# Reviewing a minibinder against the iron donor protein CyaY

The starting design is a 90-residue minibinder that lays two helices across the strands and adjoining loops of CyaY from Acidithiobacillaceae.

Target sequence: MTQNSFAVTVENTLNTLMEQVEEVAPEVEGDLVDSVLTLLLPDDSQIIINRQEAVRQIWLACSDGPARFDQVGEAWLDSQSHESLHAAVARLLGKRLGRSIVLG

Starting design: NLEGGGTPKERLRRRLEKKADKPLNKLEKVIDKRKDKVNEVAFDLAEYLSPKEKDKLWRIAFKELLKLGKIMREPEERLYKLVDKIVEAN

Structure prediction before any mutation:
């Protein structure tokens, strides 16, 4: 059976991101199921990152507002700011944890 | 498939998997459209919400996305288990 390459690409991206977050921020609880990555922070806030199939994007949801990322080569870049997915997550985590976070 | 080699059981398995894949691929597309819609509605509503209300909204959306994933996985698992049983019986 031929797998949907976009779904596989997103699953791999989110799995790598989750592993990196857990390494640098063990207080954040990561859970990845069916292309939905949930990062639970100690203050009970969440960052939810998942696949949007129709436009072939990764969408990020959190209390700070939404972000949408396009695949550019092997990178995922915010469609408006060009901030990478990894940089965005690092910035959001750093803001909430009160310390510098570096991902990727 | 002109490249169909292998044992009789292996050929039967491939044939049955292809038959299962057609309806499963259609279901996957429907589920993906539903997941996309959950995201779209949640993102639209979030525009009008405070940070705390957004957190509640995302928890609801997340729960719905998990339900949709389960709806996809259950028939997939059942059909491939049936394929396994048929192949083992022949």

On binder helix 1, D32 forms a salt bridge with target R51, and D36 hydrogen-bonds to the backbone of target E53 and A54. Binder N39 and E40 bond to target Q52, while F43 rests on a patch around target W59. On helix 2, W58, F62, L65 and L66 cover a largely nonpolar stretch including target A61, I48, V36 and V33, and R73 pairs with target D34.

All structures here are computed, and every effect on binding is predicted from them rather than measured.

## 1. D21→V/G69→D

This variant is predicted to diminish binding. Binder D21 has no stable partner, and G69 only grazes target D34. The variant cannot be placed reliably, so repulsion between the new aspartate and target D34 is only a plausible explanation.

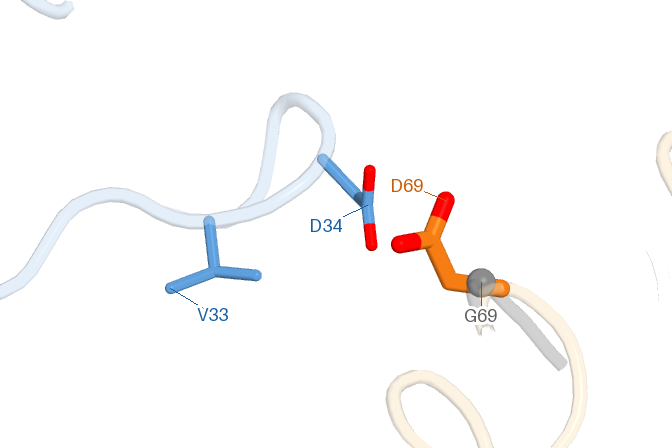
G69→D overlaid on the incumbent's pose near target V33 and D34, with the old residue gray, the new one orange and the target's residues blue. The close-ups each come from a single predicted structure, whose polar contacts are dashed; a bond that most other predictions lack is treated as absent in the text.

## 2. F43→P/G69→N

The result is a predicted loss. Binder F43 normally lies against target W59, L60, A61 and P66. Proline removes that ring and may distort helix 1, but there is no dependable pose to confirm this, and the asparagine may contribute.

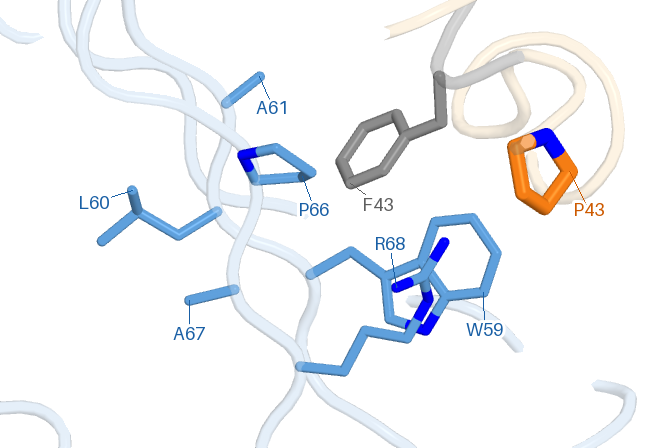
F43→P overlaid on the incumbent's pose beside target W59, L60, A61 and P66.

## 3. D55→L/R59→V

These replacements are predicted to impair binding. In the incumbent, R59 bonds to the backbone of target D44 and leans on target Q46, while D55 skims nearby polar residues. Leucine and valine cannot form side-chain hydrogen bonds and may suit this polar edge poorly, though their placement is uncertain.

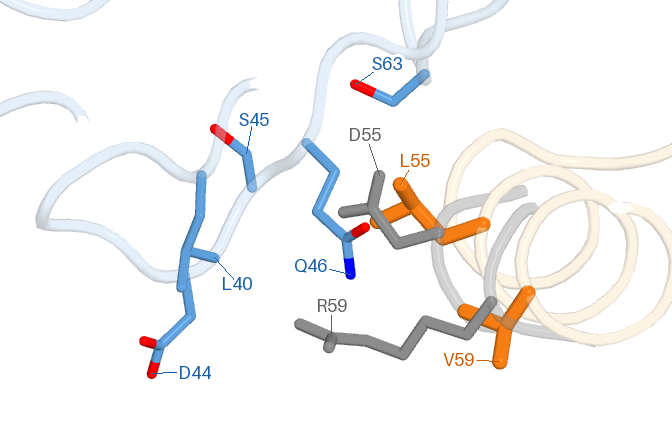
D55→L/R59→V near target D44, S45, Q46 and S63.

## 4. N39→E/F43→W

Together, these give a predicted loss. Binder N39 starts with hydrogen bonds to target N50 and Q52 and shares target W59 with F43. Added charge and bulk may overcrowd this patch, but no trustworthy pose emerges.

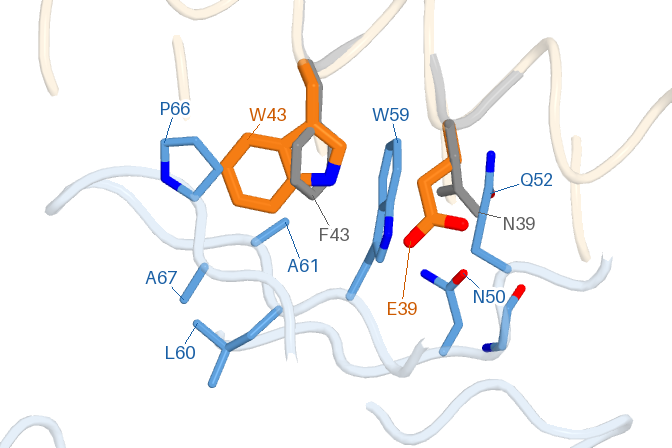
N39→E/F43→W overlaid on the incumbent's pose among target N50, Q52, W59 and P66.

## 5. D36→K/G69→P

The pair is predicted to diminish binding. Binder D36 meets the backbone of target E53 and A54 in a helical turn, where aspartate can accept hydrogen bonds and lysine cannot. Proline may also disturb helix 2. Both explanations are tentative, because the variant's position on the target is unresolved.

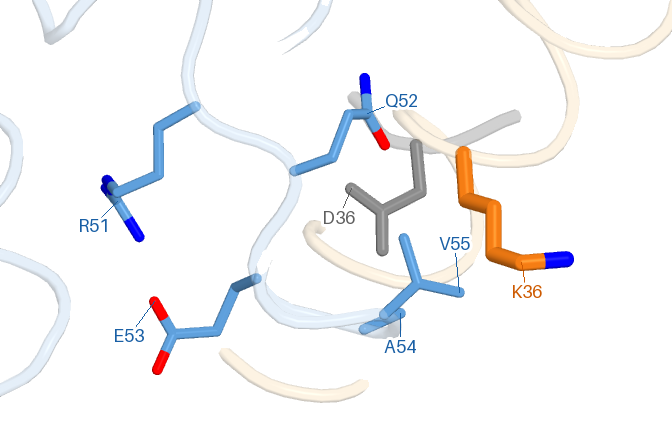
D36→K beside target Q52, E53 and A54.

## 6. F43→W/D55→W

Two tryptophans are predicted to impair binding. One enlarges the ring on the target's W59 patch, and the other replaces a residue that just reaches target S45, Q46 and S63. Either could be too bulky, although the new contacts cannot be read reliably. The starting design remains the incumbent.

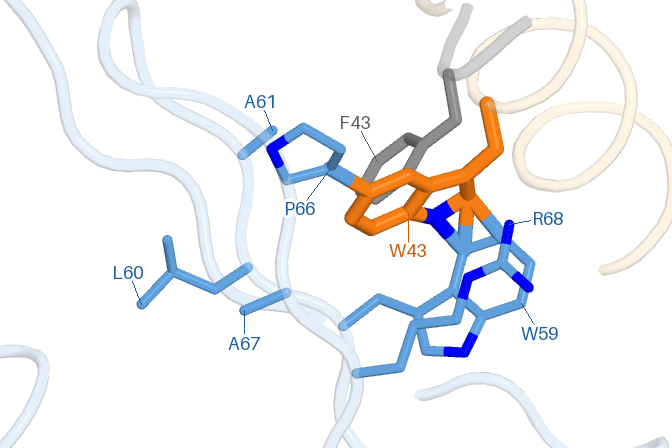
F43→W beside target W59, A61, P66 and R68.

## 7. W58→F/Y80→H

This variant is predicted to boost binding greatly and becomes the incumbent. Binder F58 keeps the packing on target A61 and C62, giving up tryptophan's contact with I48 and its hydrogen bond to the C62 backbone. Neither residue at binder position 80 has a steady partner, though binder E76 now touches target M1.

The smaller ring may let helix 2 seat more comfortably. However, the contacts alone do not explain so large a gain, and neither replacement is tested separately.

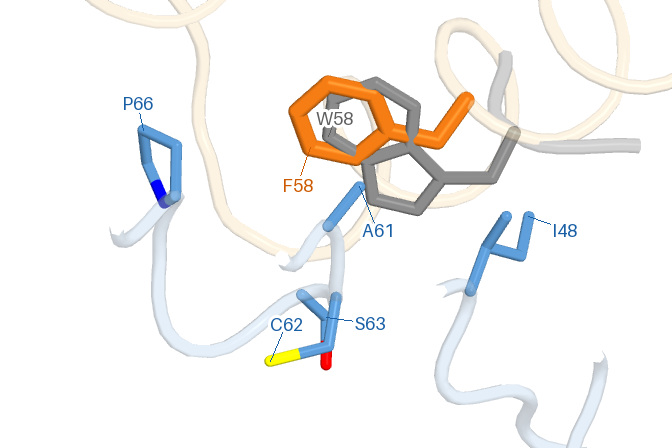
W58→F near target I48, A61 and C62.

## 8. N25→R

Predicted binding is essentially unchanged, so the incumbent stays. Neither asparagine nor arginine engages the target consistently here. Binder E76 loses touch with target M1, which suggests that this contact matters little.

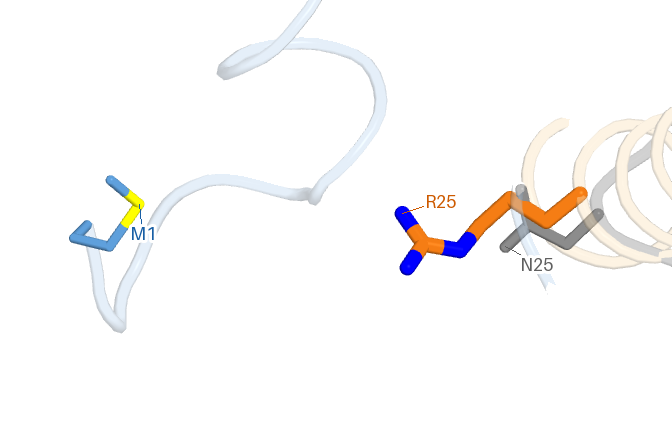
N25→R with target M1.

## 9. D32→Y/P51→H

A predicted loss follows these replacements. Binder Y32 trades the salt bridge to target R51 for a hydrogen bond and packing, and no longer puts a negative charge against target E53. Binder H51 adds hydrogen bonds to target S63 and D64, while binder K35 leaves the like charge of target R51 and bonds to the target's D34 backbone.

The lost salt bridge, or the lost rigidity of proline, may outweigh these additions.

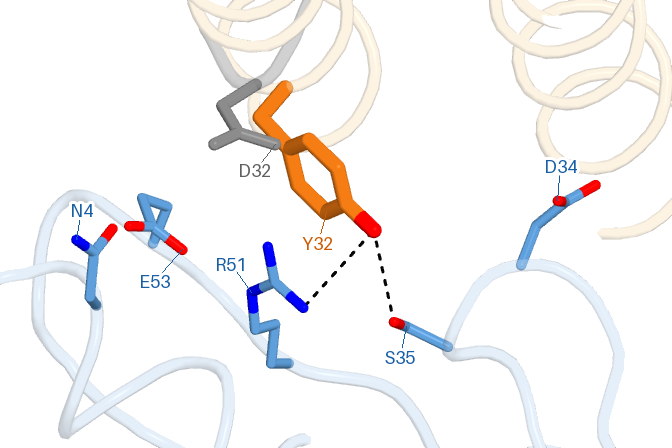
D32→Y near target D34, R51 and E53.

## 10. F62→R

This single replacement is predicted to improve binding and is carried forward. Binder F62 lies on target V36, T38 and I48. Arginine keeps the latter two contacts and adds a hydrogen bond to T38, while binder L66 picks up V36. The site appears to suit a side chain that combines a nonpolar stem with a polar tip.

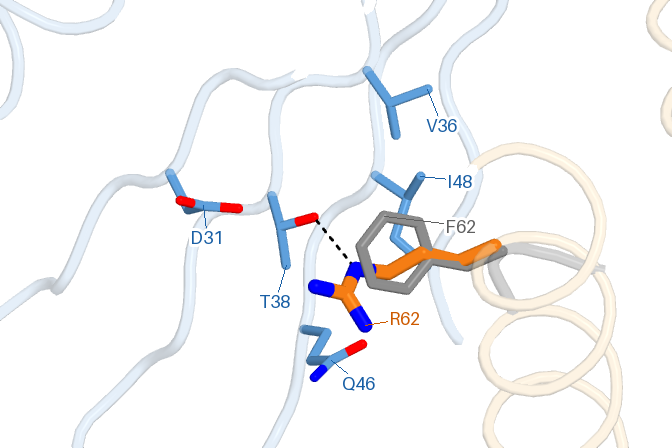
F62→R among target D31, V36, T38 and I48.

## 11. F43→W/G69→H

Here the predicted loss is large. Binder W43 keeps target W59, P66 and R68 but exchanges A61 for A67, suggesting that the larger ring sits differently. Binder H69 presses on target V33 and D34. The salt bridge to D34 passes from binder R73 to K35, and binder L66 loses target V36. Bulk at position 69 may therefore displace useful neighbors, though either replacement could be responsible.

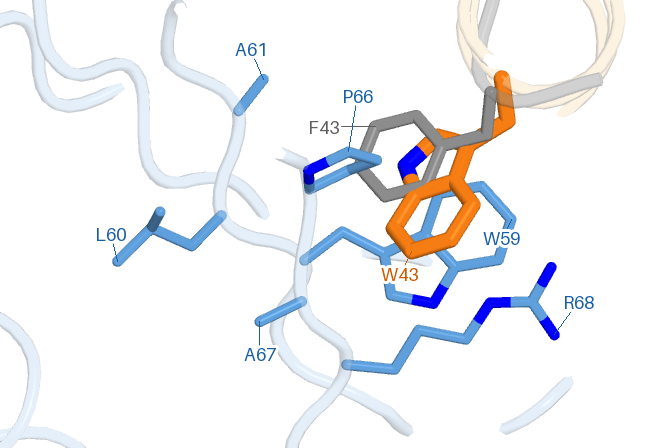
F43→W with target W59, A61, P66, A67 and R68.

## 12. D36→N/F58→Y

The variant is predicted to impair binding. Binder N36 merely rests on target A54, losing aspartate's hydrogen bonds to target Q52, E53 and A54, and binder E40 also lets go of Q52. Binder Y58 keeps the same partners as phenylalanine. The broken polar network is the likelier cause, although a cost from the added hydroxyl cannot be excluded.

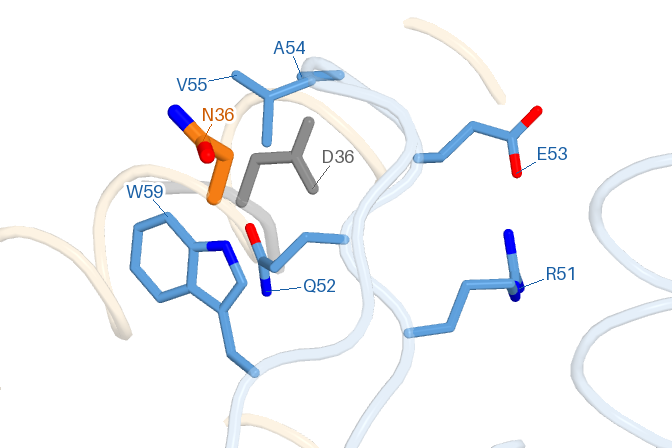
D36→N beside target Q52, E53 and A54.

## 13. A61→M/H80→Y

The outcome is a predicted gain, and both replacements enter the incumbent. Binder M61 reaches lightly toward target I48, N50 and A61, where alanine has no lasting contact. The restored Y80 lies against target M1 and bonds to its backbone, which histidine does not. Binder K35 moves clear of target R51, while binder N39 loses its bond to target Q52. Better filling over the strands, the terminal contact or both may be responsible.

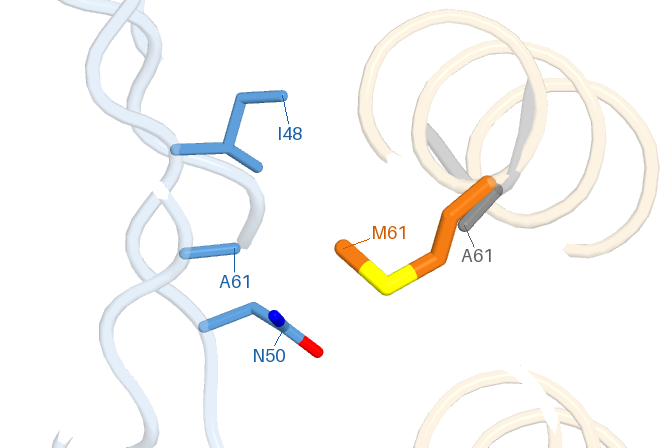
Binder A61→M near target I48, N50 and A61.

## 14. E76→M

The predicted effect is neutral, and the replacement is not kept. Glutamate and methionine both rest against target M1, so this contact does not appear to depend on charge.

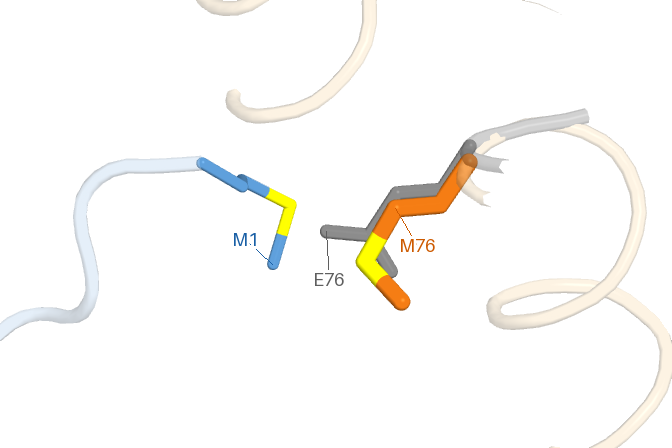
E76→M beside target M1.

## 15. N25→D/R59→K

Binding is predicted to stay about level, leaving the incumbent in place. Binder N25 by now touches target T2, and aspartate adds hydrogen bonds to its side chain and backbone. Binder K59 reproduces arginine's contacts with target D44 and Q46. Bonds at an exposed chain end may be worth little, though the two effects could also cancel.

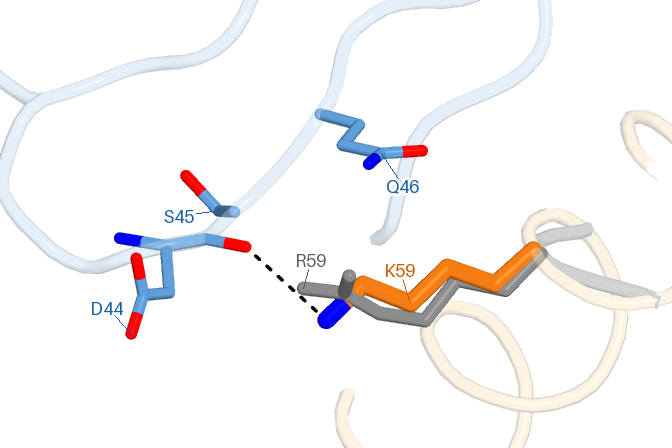
R59→K near target D44, S45 and Q46.

## 16. D36→S/F43→I

This combination is predicted to diminish binding sharply. Binder S36 bonds to target Q52 but no longer to the backbone of E53 and A54. Binder I43 retains target W59 and P66 while losing A61 and R68. Binder N39 regains target Q52 as E40 loses it, and binder K35 and P51 give up contacts with target D34 and S63, respectively. Shortening two helix 1 anchors at once probably loosens the wider interface.

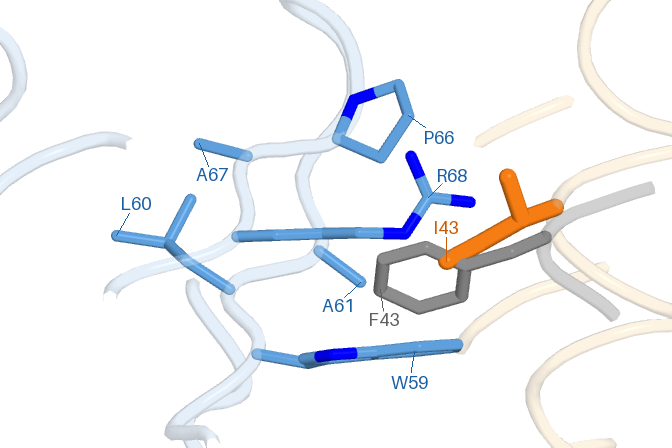
F43→I beside target W59, A61, P66 and R68.

## The resulting design

The best design is variant 13: NLEGGGTPKERLRRRLEKKADKPLNKLEKVIDKRKDKVNEVAFDLAEYLSPKEKDKLFRIMRKELLKLGKIMREPEERLYKLVDKIVEAN

It differs from the start by W58→F/A61→M/F62→R and shows a large predicted gain in binding. In its confidently modelled interface, binder R62 also forms a salt bridge with target D31.

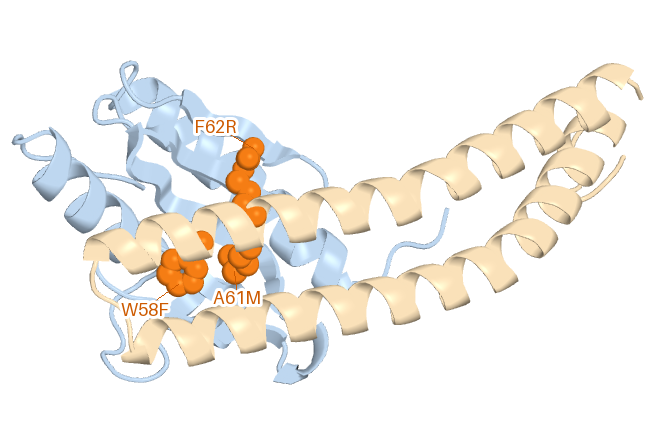
The final complex, with the target pale blue, the binder pale orange and the side chains that differ from the start as orange spheres.

## What CyaY wants from a binder

On binder helix 1, the predictions favor aspartate at 36 against the backbone of target E53 and A54, and phenylalanine at 43 on the target's W59 patch. Binder D32, N39 and E40 supply polar partners for target R51, N50 and Q52. The evidence for keeping these residues comes from contacts and paired replacements, so their individual weights are uncertain.

On helix 2, the favored combination is phenylalanine at 58 over target A61 and C62, methionine at 61, and arginine at 62 beside target T38 and D31. Of these, only the arginine's predicted benefit is isolated. Binder leucines 65 and 66 cover target V36 and V33, and binder R73 pairs with target D34. A long basic side chain appears to suit position 59, and tyrosine at 80 reaches the target's N-terminus, while positions 25 and 76 tolerate the alternatives tried.

The predictions argue against prolines within the helices, replacing binder D36 or G69, resizing the ring at 43, and making positions 55 and 59 both nonpolar. Extra hydrogen bonds do not reliably bring a predicted gain, so preserving these anchors comes first.